# Tuning a nanobody against a UPF0235 protein

A glutamate stood out on a helix of the target, the UPF0235 protein SAMN06264365_102498 from Actinomycetota: a negative charge among largely nonpolar neighbours. The starting nanobody covered this helix and a nearby strand. All structures and changes in binding described here were computed, and none was checked by experiment.

Target sequence: MARREVPSGVSVPVRVRPGAGRTRVGGRYAGPRGPALIVAVGAPAVDGKATEAVRRALADALGVRPAEVALRIGATSRDKVFTVDAPAADLEPILARLLGA

Starting nanobody: QVQLQESGGGLVQPGGSLRLSCAASGFTLSDYSMSWVRQAPGEGREWVSYISKDGSTTYYADSVKGRFTIARDNVKNTLYLLMDSLKSDDTAVYYCARLSSYKDSYKWYFIFDVWGQGTQVTVSS

Modelled complex:
């Protein structure tokens, strides 16, 4: 009997700032899906390079492995949603700090 | 109506102390984690502190660590920020904010969905 995978983790709406001088995670942007976490990366917004840079920056800021962070929506958009596979209670205080910056 | 109302701000000399209060009405404070966030004139917002629903977990920004204490009294439905050893850099409007989670079909989101009006803290010699 195959086990059904229960949807888990936290969805994090993100506004990408590509081409930044340094990587930065923090701040809130009024996005199309509500408040989004600002993620600035040095990678250009071409060929998915910014997406991979954002995924890794988000993982580092949240204290999770990159494998636990996956793009869900917005492959070709600066307005993305990532899913983070970690307990919501562990992520909440970190996200509060990052969104409040 | 769901509201947060800050009070306790004012003018204080460097090295002084102040206690801010944040009264919640229209909802049960113990259902939510809370934060203090501040905004200095002409600056962006700076997150100050976080406290979990039951008060067991607290976090502070490096700029205030060791000087500020967040506390909650869930019976009185009130959040506090005790500020000691105040410096001119602490001058700002202080807001309390409710952290809410909400779920669409299959995922959780976190947002600050209720903010107070703010209380002015001015640290000046």
């Amino acid at each position: 009997m195959a086990r059904r995978e229960v949807p888990s983790g936290v969805s994090v709406p993100v506004r990408v700032r590509p081409g930044a001088g340094r990587t930065r995670v923090g701040g809130r942007y009024a996005g199309p899906r509500g408040p989004a976490l600002i993620v600035a990366v040095g990678a250009p917004a071409v060929d998915g390079k910014a997406t991979e840079a954002v995924r890794r920056a988000l993982a580092d800021a949240l204290g999770v492995r990159p494998a636990e962070v996956a793009l869900r929506i917005g492959a070709t958009s600066r307005d993305k949603v990532f899913t983070v596979d970690a307990p919501a209670a562990d992520l909440e205080p970190i996200l509060a700090r990052l969104l409040g910056a | 109506q769901v509201q947060l109302q800050e009070s306790g701000g004012g003018l204080v000399q460097p090295g002084g102390s102040l206690r801010l209060s944040c009264a919640a009405s229209g909802f049960t404070l113990s259902d939510y984690s809370m934060s203090w966030v501040r905004q200095a004139p002409g600056e962006g917002r700076e997150w100050v502190s976080y406290i979990s629903k039951d008060g067991s977990t607290t976090y502070y920004a490096d700029s205030v660590k060791g000087r500020f204490t967040i506390a909650r009294d869930n019976v009185k439905n009130t959040l506090y920020l005790l500020m000691d050893s105040l410096k001119s850099d602490d001058t700002a409007v202080y807001y309390c904010a409710r952290l809410s989670s909400y779920k669409d079909s299959y995922k959780w989101y976190f947002i600050f969905d209720v903010w107070g009006q703010g209380t002015q803290v001015t640290v000046s010699s």

Residues are numbered sequentially along each chain, not by an antibody scheme. The glutamate, target E92, accepted hydrogen bonds from binder S33 in CDR1 and Y50 in CDR2, while binder L99 and F110 in CDR3 packed against it. Binder W108 paired its backbone with that of target S11 on the strand. Each trial mutated the best design so far, called the parent.

1. F110Y, in CDR3, left the ranking about level. The phenylalanine had lain against target V10, A88, E92 and L95, and tyrosine kept all but A88. The site seemed to tolerate the added hydroxyl without profiting from it, and the parent stayed.

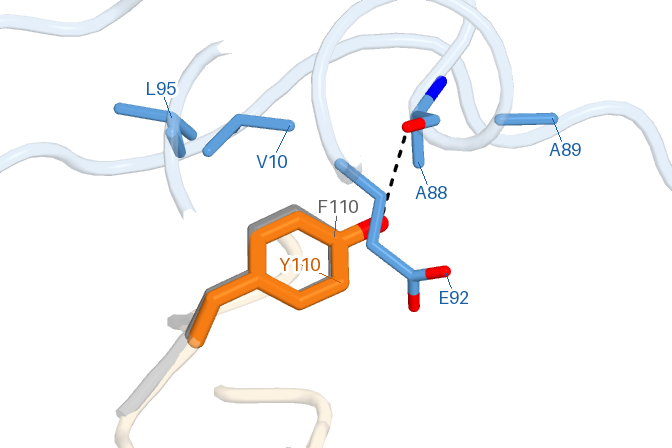
F110Y is shown with the old side chain in gray, the new one in orange and target V10, A88, A89, E92 and L95 in blue. These views use one predicted model apiece and draw its polar contacts as dashes; the text counts only contacts that most of the models share.

2. With Y102N, also in CDR3, predicted affinity fell. The tyrosine had only grazed target R33, yet the variant could not be placed reliably on the target. So faint a contact did not explain the loss.

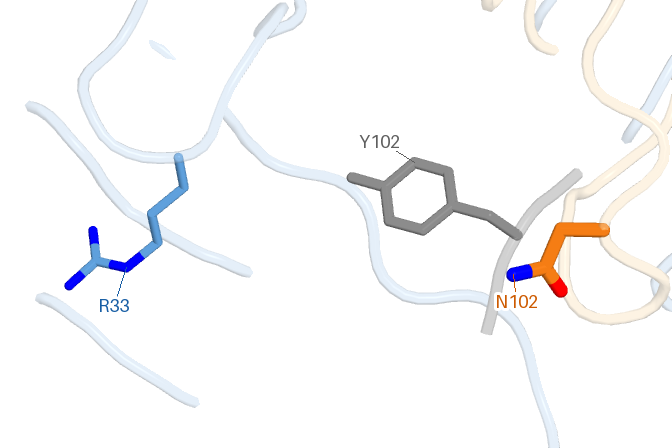
Y102N is overlaid on the parent's pose near target R33.

3. L99I ranked lower than the parent. This binder leucine had rested on target E92 and A96, and with isoleucine the binding position became uncertain. The two are similar in size and hydrophobicity, so isoleucine's branch next to the backbone may have fitted poorly.

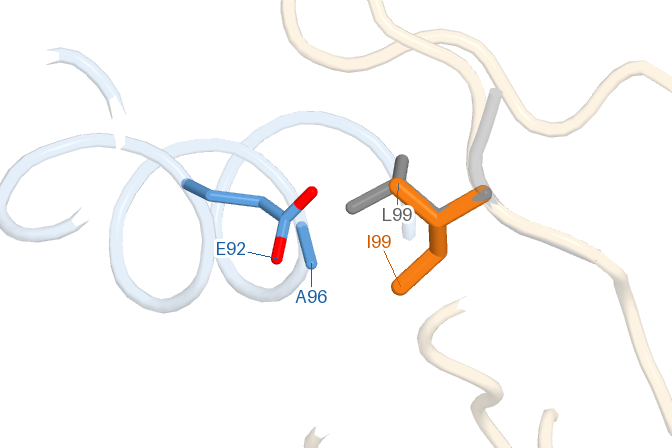
L99I is overlaid on the parent's pose beside target E92 and A96.

4. Predicted affinity rose with K107G. The CDR3 lysine had pressed against target R72, bringing positive charges together, whereas glycine only brushed R72 and S11. Binder Y106 also gained a backbone hydrogen bond to target S11 and packing against I73. Relief of repulsion was a plausible cause, perhaps helped by glycine's backbone freedom. This variant became the parent.

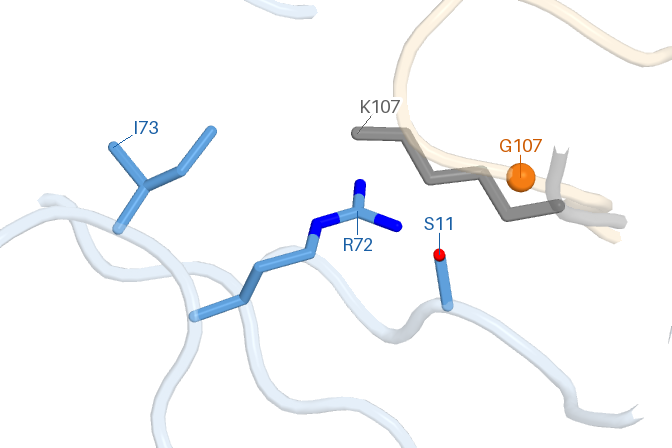
K107G appears with target S11, R72 and I73.

5. T57K, in CDR2, ranked higher and was carried forward. Threonine had made no lasting contact with the target, and lysine only just reached target A89, so the contacts offered little explanation.

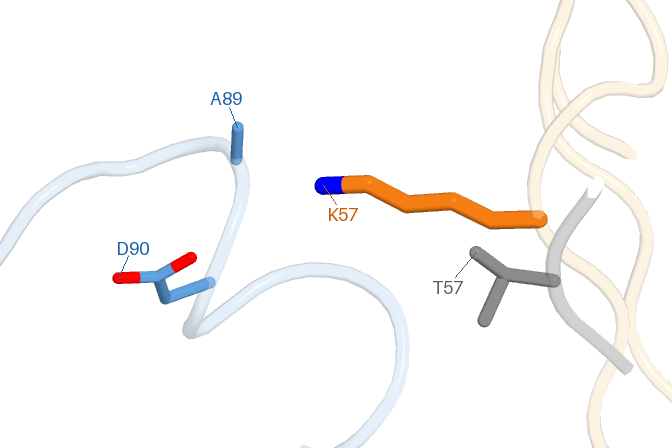
T57K is drawn near target A89 and D90.

6. Combining L99I with F110N made predicted affinity fall steeply. In the parent, binder L99 had touched target E92, and F110 had covered target V10, E92 and L95; the variant had no dependable pose. Replacing a large ring with a small amide probably sacrificed nonpolar packing, but L99I had already been unfavourable alone, and F110N was not tested separately.

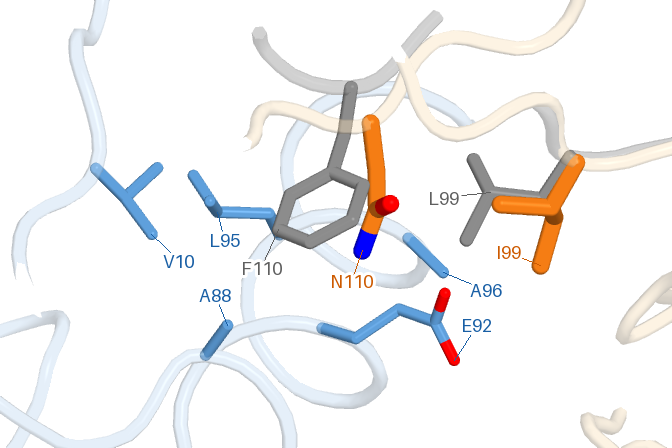
L99I and F110N are overlaid on the parent's pose with target V10, A88, E92, L95 and A96.

7. S35F, in CDR1, ranked far lower. Serine had scarcely reached target A96. Phenylalanine packed against both P93 and A96, but the nanobody shifted and binder I111 lost contact with target P35. The ring apparently needed more room than the interface offered, so its new contacts came at the expense of the overall fit.

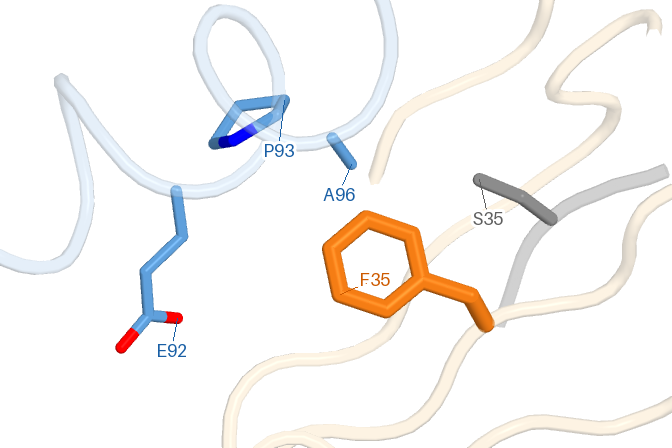
S35F is shown beside target E92, P93 and A96.

8. Predicted affinity decreased sharply with Y50R. The tyrosine had hydrogen-bonded to target E92 and lain across E92, P93 and A96. Arginine could in principle pair with a glutamate, but no convincing complex emerged. A flexible, charged chain was probably a poor substitute for a broad ring on this helix face.

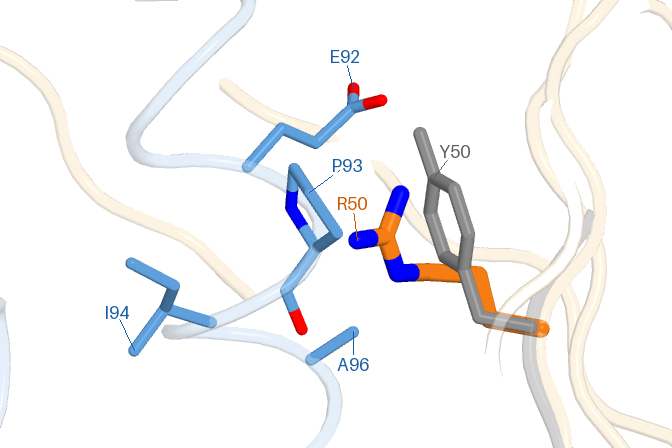
Y50R is overlaid on the parent's pose with target E92, P93, I94 and A96.

9. L99H left predicted affinity essentially unchanged and was not kept. Histidine met target E92 as leucine had. Other contacts were traded: binder W47 gained target A96, for example, while Y50 and F112 lost it. Like leucine and unlike isoleucine, histidine is unbranched at its first side-chain carbon, which suggested that shape mattered more here than hydrophobicity.

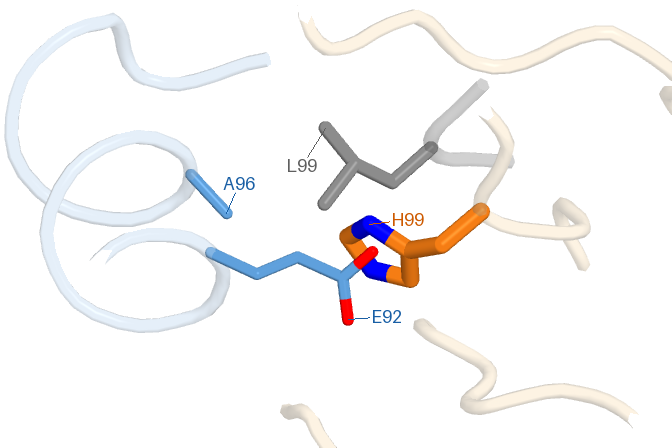
L99H appears with target E92 and A96.

10. Together, S33N and K57L ranked far below the parent. Binder S33 had hydrogen-bonded to target E92, and K57 had lightly touched target A89; the variant could not be positioned with confidence. The longer asparagine may have spoiled the hydrogen bond, but a favourable lysine was removed too, so the effects could not be separated.

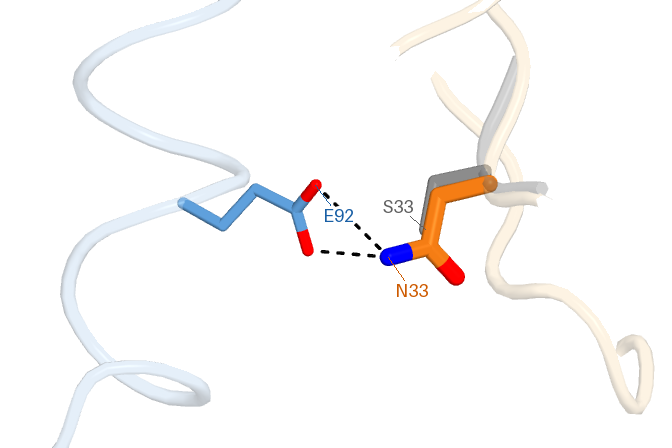
S33N is drawn next to target E92.

11. S33Y alone brought a large fall in predicted affinity. Where serine had bonded to target E92, tyrosine gave no reliable binding arrangement. Both carry a hydroxyl, but tyrosine holds it much farther from the backbone, and there was probably no room for the ring.

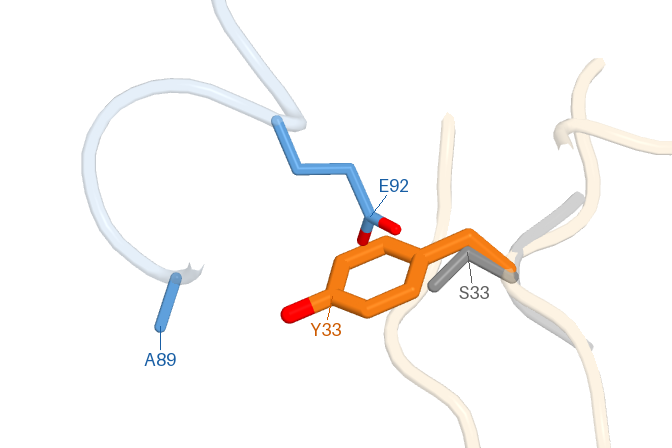
S33Y is overlaid on the parent's pose near target A89 and E92.

12. The CDR3 pair L99A and I111F ranked much lower. Alanine lost the leucine's contact with target E92, while phenylalanine met target P35 as isoleucine had. The hydrogen bond from binder S33 to E92 also vanished, as did the packing of binder F110 on target V10. Shortening the leucine may have removed support for these neighbours, though neither mutation was isolated.

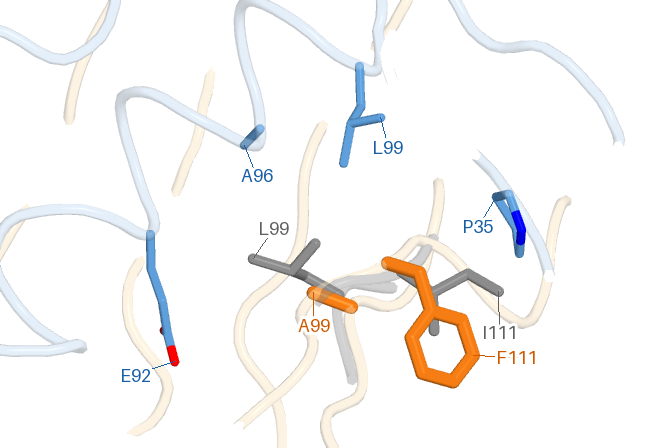
Binder mutations L99A and I111F are shown with target P35, E92, A96 and L99.

13. With S33R and D104Y, predicted affinity decreased greatly. Binder S33 had bonded to target E92, whereas D104 in CDR3 had no persistent target contact, and the variant's placement was uncertain. Crowding at position 33 would fit the other large residues tried there, although D104Y could have contributed.

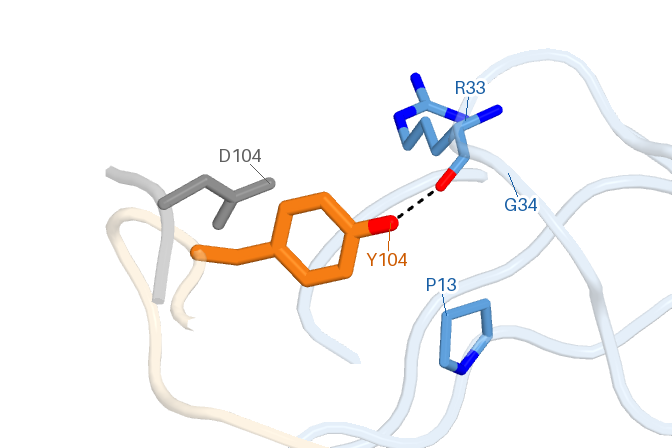
D104Y appears with target P13, R33 and G34.

14. Y106D with F110W ranked far lower. The aspartate kept the backbone hydrogen bond to target S11, added one to R72 and replaced tyrosine's packing on target R33 with a salt bridge. Tryptophan retained the phenylalanine's contacts, reached target A88 and hydrogen-bonded to E92. Binder Y50 lost its contact with target A96, but the mostly attractive changes did not explain so large a decline.

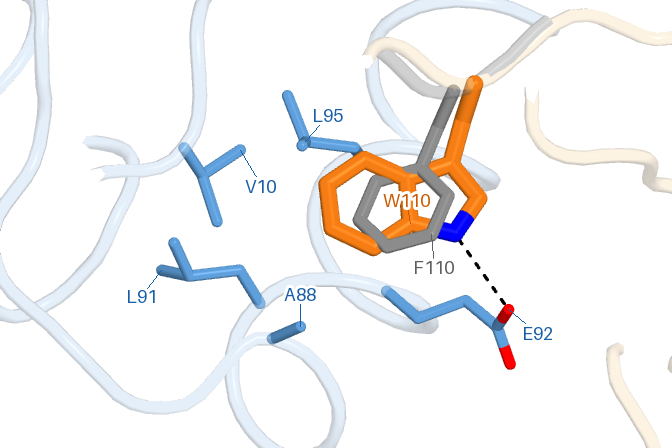
F110W is drawn among target V10, A88, L91, E92 and L95.

15. Pairing W108G with F110W made little difference to the ranking, and the parent was retained. Glycine gave up packing on target V6 but kept the backbone pairing with S11 and extended it to G9, since such bonds need no side chain. Binder W110 made the same contacts as in the previous trial. This cast suspicion on Y106D for that loss, unless W108G was offsetting a cost of F110W here.

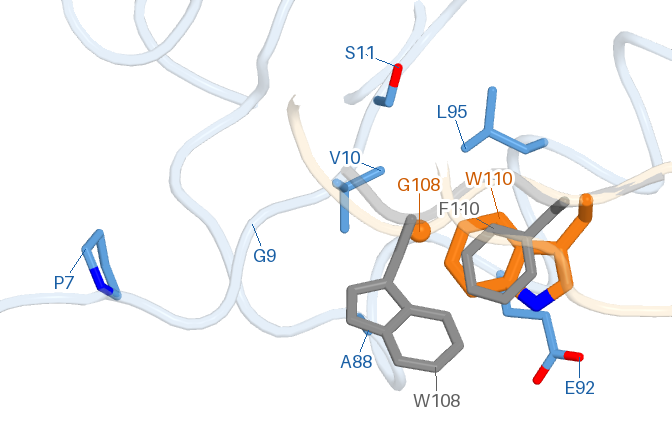
W108G and F110W are shown with target P7, G9, V10, S11, A88, E92 and L95.

16. Y50W and I111Y together increased predicted affinity greatly, and both were kept. Binder W50 lost the tyrosine's hydrogen bond to target E92 but still covered E92, P93 and A96. Y111 lay against target P35 as isoleucine had, and binder Y106 lost contact with target I73. Aromatic rings often stack well on proline, so either mutation might have improved packing; their separate shares remained unknown.

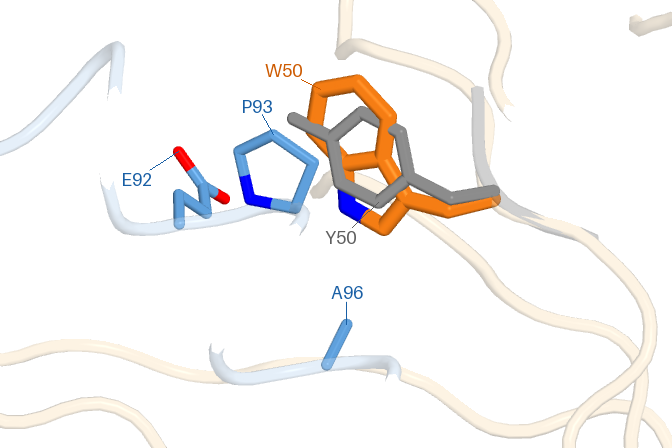
Y50W appears against target E92, P93 and A96.

The best design overall came from trial 16. It carried Y50W, T57K, K107G and I111Y, ranked far higher than the start and had a confidently predicted interface.

Final nanobody: QVQLQESGGGLVQPGGSLRLSCAASGFTLSDYSMSWVRQAPGEGREWVSWISKDGSKTYYADSVKGRFTIARDNVKNTLYLLMDSLKSDDTAVYYCARLSSYKDSYGWYFYFDVWGQGTQVTVSS

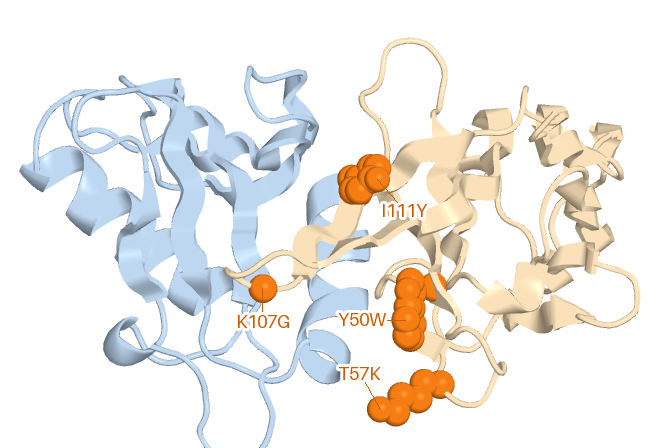
The final complex is shown with the target in pale blue, the binder in pale orange and the side chains that differ from the start as orange spheres.

On the target helix around E92, P93 and A96, the predictions favoured a mix of small and aromatic binder residues: serine at 33 to hydrogen-bond with E92, a small side chain at 35, and a broad ring at 50. Tryptophan at 50 did best, in combination with tyrosine at 111 against target P35. Binder position 99 accepted leucine or histidine, and position 110 suited phenylalanine or tyrosine against target V10, E92 and L95. Along the strand, the favoured designs bonded their CDR3 backbone to target S11 and had glycine at 107. Lysine was preferred at 57, for unclear reasons.

The predictions argued against bulk at binder positions 33 and 35, arginine at 50, isoleucine at 99, asparagine at 102 and a positive charge at 107 beside target R72. Alanine at 99, aspartate at 106 and asparagine at 110 were also suspect, though seen only alongside other mutations. Overall, the predictions seemed to reward a close fit of shape more than extra polar contacts.